Side-chain changes in a nanobody against a Panacibacter protein

The target is a Gfo/Idh/MocA-like oxidoreductase N-terminal domain-containing protein from Panacibacter, possibly one domain of it: MDKYKNVGLIECRDHGPVLQMSETSKLNGYNIKKVYLNNNISEKEVKDQYPQAEIVNDTRSIINDALIDLVIVSSPHDADMDIVGEVLEAGKYVRVI

The starting binder is a 118-residue nanobody: EVQLVESGGGLVQAGGSLRLSCAASGSDIRDSDLRWYRQAPGKQRELVASIFPNGNIVYVDSVKGRFTISRDNAENTLYLQMNSLKPEDTAVYYCWDRNPSLGGKPYWGQGTQVTVSS

The site comprises the target's helical residues Asp78, Met81, Asp82, Val84, Gly85, Leu88 and Glu89, strand residues Val94, Arg95, Val96 and Ile97, and loop residue Asp14. Every structure and binding outcome here is computed, and none is measured. Numbering is sequential along each chain, not by an antibody scheme. Each mutant changes the reference, meaning the best binder so far, and is compared with it.

1. Problem: With arginine 35 to phenylalanine, is binding tightened or loosened? Solution: Greatly loosened, by prediction. In CDR1, Arg35 hydrogen-bonds to the backbone of target Asp78 and rests against target Met81. The mutant cannot be placed reliably, perhaps because phenylalanine offers this acidic patch neither charge nor a hydrogen bond.

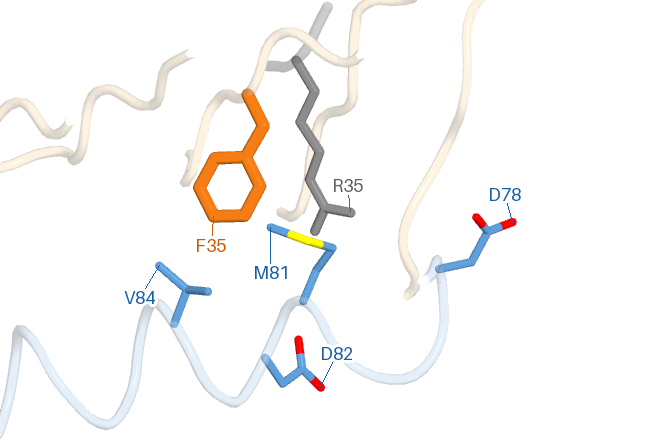
Arginine 35 to phenylalanine, with the old side chain gray, the new orange, and target Asp78, Met81, Asp82 and Val84 blue. Here and below, any dashes link polar atoms that lie close in one sampled model; the text follows the consensus of the predictions, so the two can differ.

2. Problem: Are aspartate 28 to threonine and asparagine 56 to glutamine together neutral for binding? Solution: Yes, about neutral as modelled, and the reference stays. Position 28 in CDR1 makes no lasting contact either way, and both amides at position 56 in CDR2 lie against target Leu88.

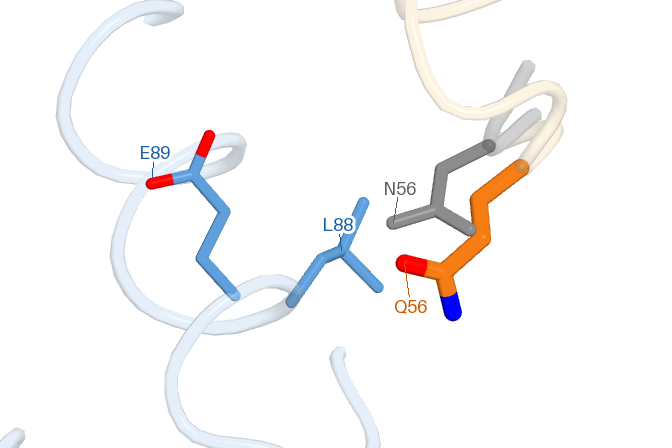
Asparagine 56 to glutamine, with target Leu88 and Glu89.

3. Problem: What happens to binding on changing tryptophan 96 to alanine? Solution: Predicted binding increases, and this becomes the reference. Neither residue at this CDR3 position steadily touches the target. However, binder Arg35 gains a salt bridge to target Asp78, and framework Leu47 and Val60 reach target Val96 and Ile97, respectively. Removing bulk may let the surfaces settle together.

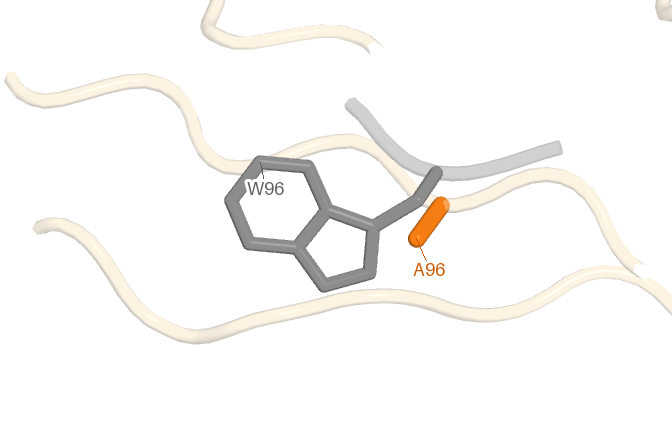
Tryptophan 96 to alanine, with no target residue near enough to draw.

4. Problem: Is serine 50 to histidine bad news for binding? Solution: Neither good nor bad, as computed, so serine stays. In CDR2, histidine presses on target Met81, which serine only grazes. Meanwhile target Asp78 loses salt bridges with binder Arg35 and Arg98 and gains one with binder Arg45, so the effects may cancel.

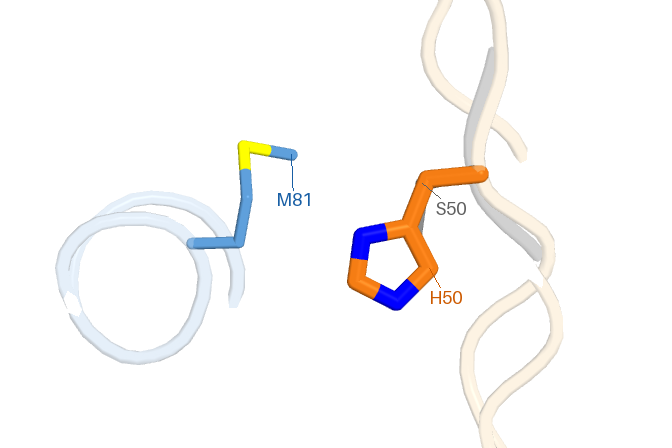
Serine 50 to histidine, with target Met81.

5. Problem: Do phenylalanine 52 to leucine and arginine 98 to threonine tighten or loosen binding? Solution: They are predicted to loosen it sharply. In the reference, CDR2's Phe52 covers target Val84, Gly85 and Leu88, while CDR3's Arg98 pairs with target Asp78. No dependable complex emerges, and losing either the ring or the charge could be responsible.

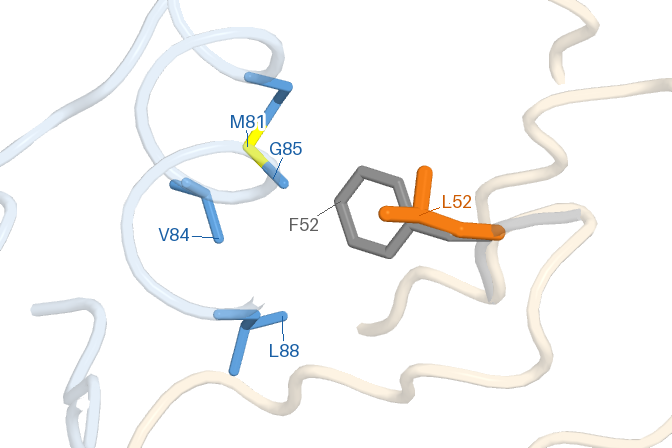
Phenylalanine 52 to leucine, with target Met81, Val84, Gly85 and Leu88.

6. Problem: Is arginine 35 to methionine, with valine 58 to threonine, neutral? Solution: No, it is modelled as highly detrimental, with no clear placement. Methionine cannot reproduce Arg35's salt bridge and hydrogen bond to target Asp78. Threonine puts a hydroxyl where CDR2's Val58 meets the nonpolar target Val84, Val94 and Val96. Either could be costly.

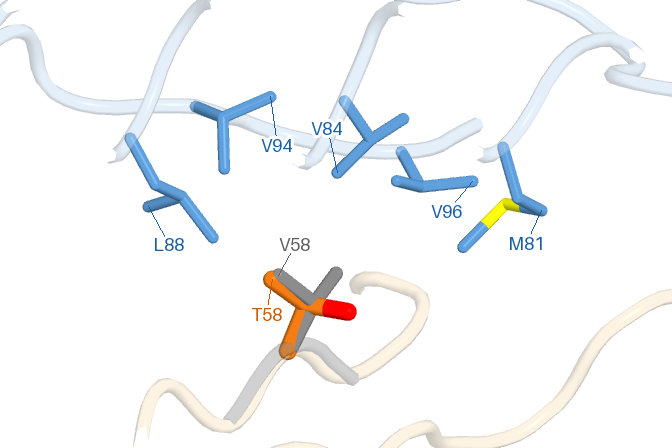
Valine 58 to threonine, with target Val84, Val94 and Val96.

7. Problem: Suppose we change proline 53 to arginine and alanine 96 to tryptophan. What happens? Solution: Predicted binding decreases. Neither position holds the target before or after, but the three contacts gained with Ala96 disappear, while binder Arg45 pairs with target Asp78. This points toward tryptophan, although the CDR2 arginine may contribute.

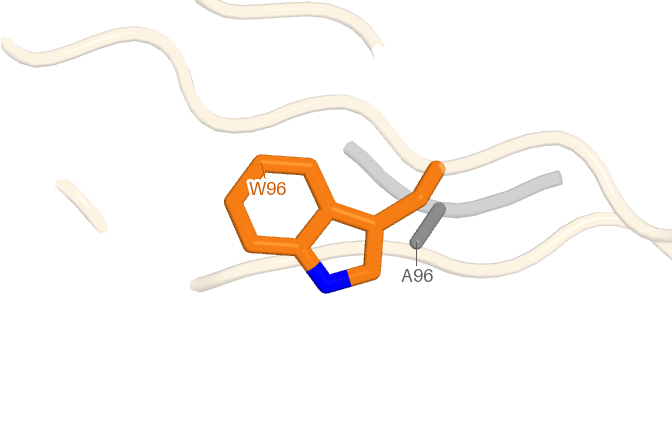
Alanine 96 to tryptophan, with no target residue near enough to draw.

8. Problem: Are phenylalanine 52 to tyrosine and arginine 98 to lysine bad news? Solution: No, the prediction is good news, and both enter the reference. Tyr52 keeps contact with target Gly85 and Leu88, gives up Val84, and hydrogen-bonds to the backbone of target Met81. Position 98's salt bridge moves from target Asp78 to Asp82, and binder Arg35 loses its hydrogen bond to the target backbone. This mutant alone cannot apportion the credit.

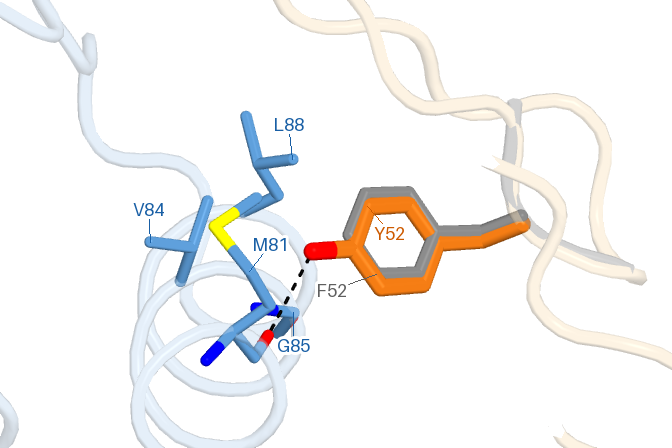
Phenylalanine 52 to tyrosine, with target Met81, Val84, Gly85 and Leu88.

9. Problem: With tyrosine 52 to arginine, is binding tightened or loosened? Solution: Much loosened, by the look of the model, which finds no trustworthy fit. A flexible, charged chain is probably a poor substitute for a ring lying over target Gly85 and Leu88.

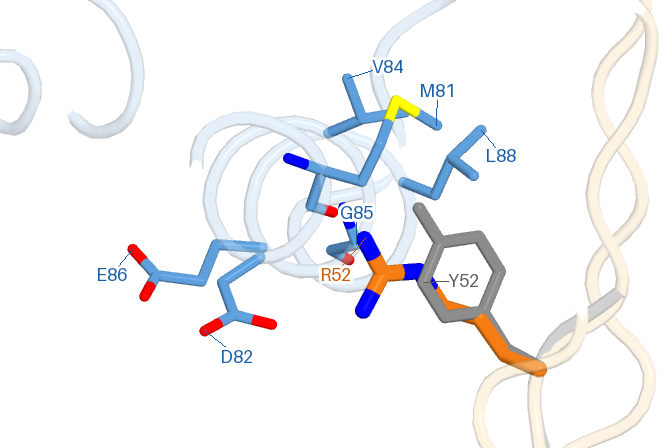
Tyrosine 52 to arginine, with target Met81, Asp82, Gly85 and Leu88.

10. Problem: Is lysine 98 to asparagine a neutral change? Solution: No, it is predicted to be very detrimental, leaving the binder's position uncertain. Short and uncharged, asparagine cannot keep the salt bridge to target Asp82, which likely explains the loss.

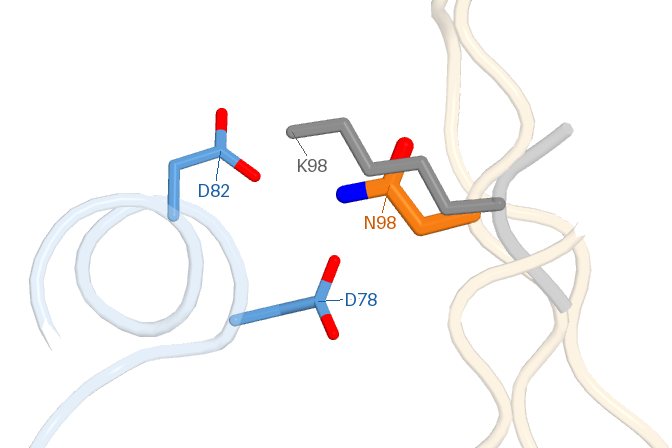
Lysine 98 to asparagine, with target Asp78 and Asp82.

11. Problem: What follows from serine 50 to leucine plus proline 106 to valine? Solution: Computed binding falls steeply, with no convincing complex. Binder Ser50 only brushes target Met81, as CDR3's Pro106 does target Asp78, so these contacts explain little. Crowding or an altered loop shape is possible.

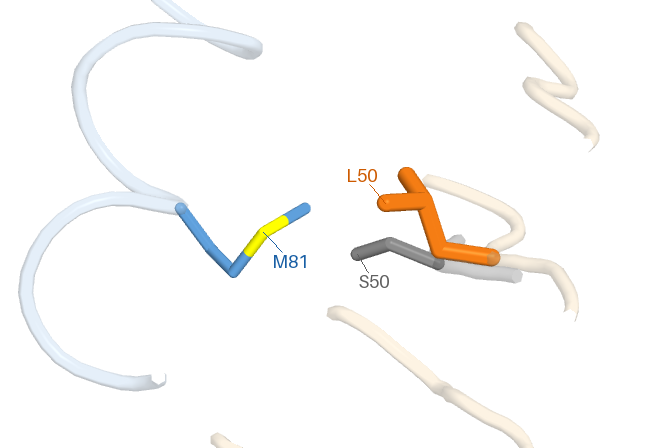
Serine 50 to leucine, with target Met81.

12. Problem: Is lysine 98 to serine bad news? Solution: Yes, very bad for predicted binding, and the mutant cannot be docked reliably. A second neutral, polar replacement fares like asparagine, suggesting that target Asp82 needs a positive partner with some reach.

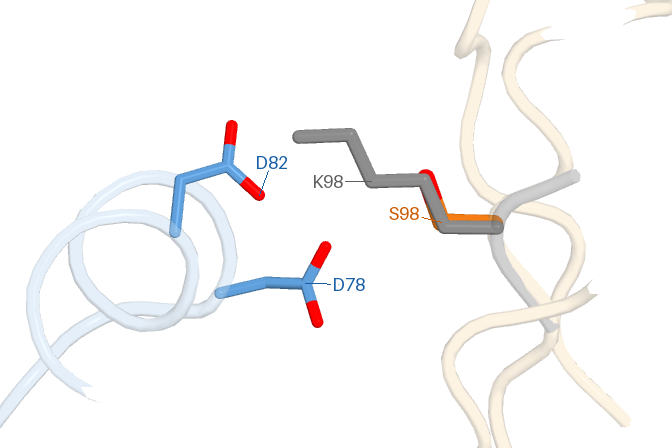
Lysine 98 to serine, with target Asp78 and Asp82.

13. Problem: Do arginine 35 to valine and tyrosine 52 to tryptophan tighten or loosen binding? Solution: They loosen it greatly in the model, which gives no settled arrangement. Valine cannot form a salt bridge with target Asp78, and the larger tryptophan lacks the hydroxyl that reaches target Met81. Their effects cannot be separated.

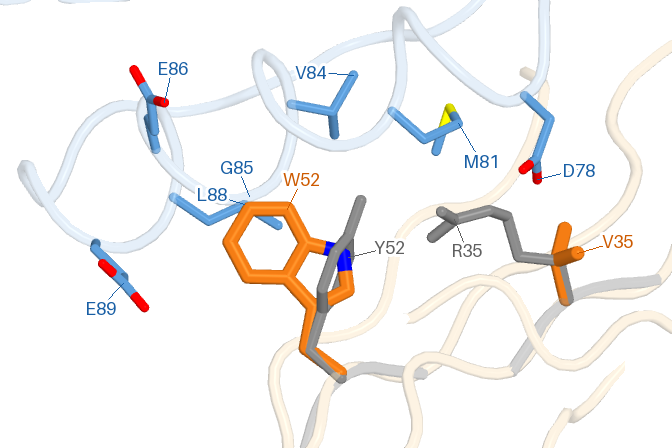
Tyrosine 52 to tryptophan and arginine 35 to valine, with target Asp78, Met81, Gly85 and Leu88.

14. Problem: Is tyrosine 52 to phenylalanine neutral? Solution: No, it is computed to be strongly detrimental. Phenylalanine covers target Val84, Gly85 and Leu88, and binder Val58 gains target Val96, but the hydrogen bond to target Met81 is gone. This isolates the hydroxyl, which appears important, at least alongside binder Lys98.

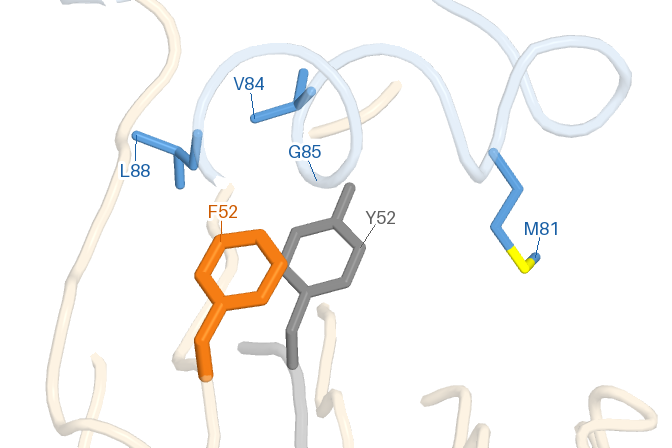
Tyrosine 52 to phenylalanine, with target Met81, Val84, Gly85 and Leu88.

15. Problem: What happens with asparagine 54 to histidine and valine 58 to phenylalanine? Solution: Expected binding drops a long way, and no reliable fit appears. In CDR2, Asn54 only skims target Glu89, whereas Val58 nestles against target Val84 and Val94. A ring may overfill that space, though histidine could share the blame.

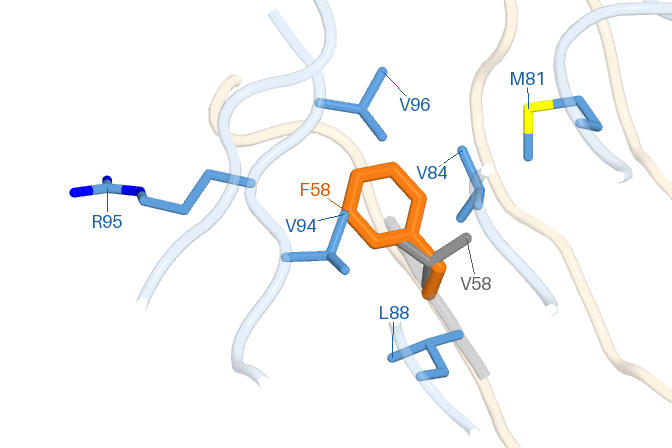
Valine 58 to phenylalanine, with target Val84, Leu88, Val94 and Val96.

16. Problem: Is proline 106 to serine bad news? Solution: No, it is good news for predicted binding, and serine joins the reference. Proline scarcely reaches target Asp78, while serine hydrogen-bonds to it. A small donor beside a carboxylate plausibly accounts for the gain.

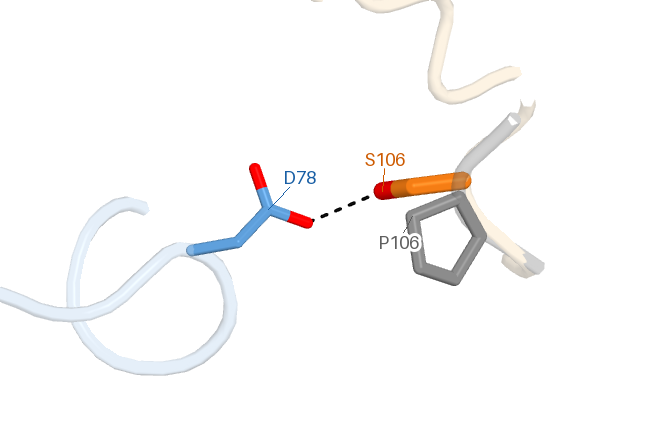
Proline 106 to serine, with target Asp78.

17. Problem: With leucine 34 to valine, is binding tightened or loosened? Solution: Seemingly neither, as modelled, so leucine stays. Both side chains at this CDR1 position are nonpolar, and neither makes a persistent target contact.

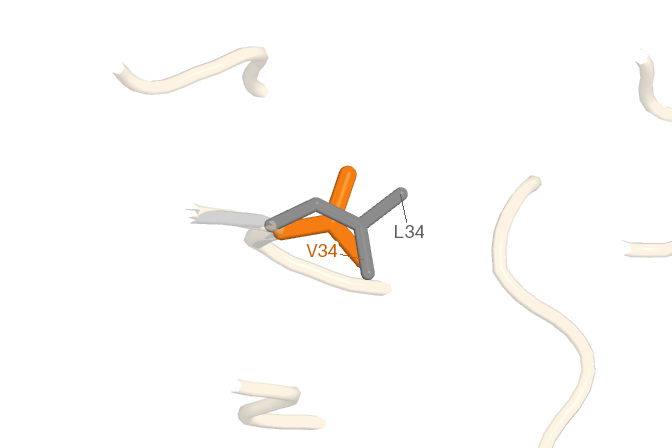
Leucine 34 to valine, with no target residue near enough to draw.

18. Problem: Is serine 50 to valine neutral? Solution: No, it is predicted to be detrimental. Valine leans on target Met81, but binder Asn56 loses target Leu88, and binder Val58 exchanges target Val84 for Val96. The larger histidine is tolerated in an earlier reference, so shifted neighboring contacts seem a likelier cause than size alone.

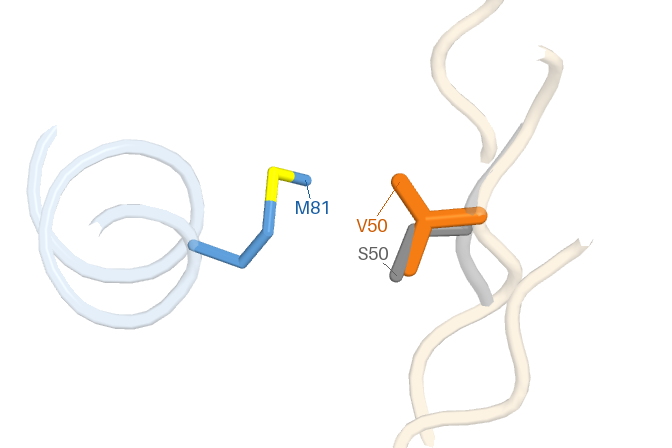
Serine 50 to valine, with target Met81.

The best design is mutant 16, predicted to bind far better than the start. It carries tryptophan 96 to alanine, phenylalanine 52 to tyrosine, arginine 98 to lysine and proline 106 to serine.

Its sequence is: EVQLVESGGGLVQAGGSLRLSCAASGSDIRDSDLRWYRQAPGKQRELVASIYPNGNIVYVDSVKGRFTISRDNAENTLYLQMNSLKPEDTAVYYCADKNPSLGGKSYWGQGTQVTVSS

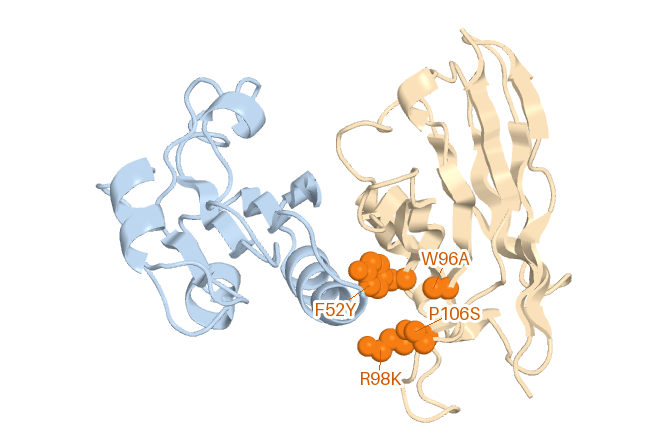
The final complex, with the target pale blue, the binder pale orange, and side chains that differ from the start as orange spheres.

The predictions favor positive charges and hydrogen-bond donors opposite the target's aspartates: binder Arg35, Tyr37 and Ser106 at Asp78, and binder Lys98 at Asp82. They favor tyrosine at binder position 52, its ring on the helix and its hydroxyl reaching the backbone of target Met81 and Gly85. At binder position 96 they prefer alanine to tryptophan, apparently for indirect reasons.

Binder Leu47, Val58 and Val60 cover the nonpolar surface from target Met81 to the strand, where binder Asp61 pairs with target Arg95 and the backbone of target Val96. Of these four, only Val58 is varied, and never alone. The predictions argue against removing the charge at binder position 98, replacing Tyr52, or putting valine at 50. On the weaker evidence of paired changes, they also disfavor nonpolar residues at 35 and polar or bulky ones at 58.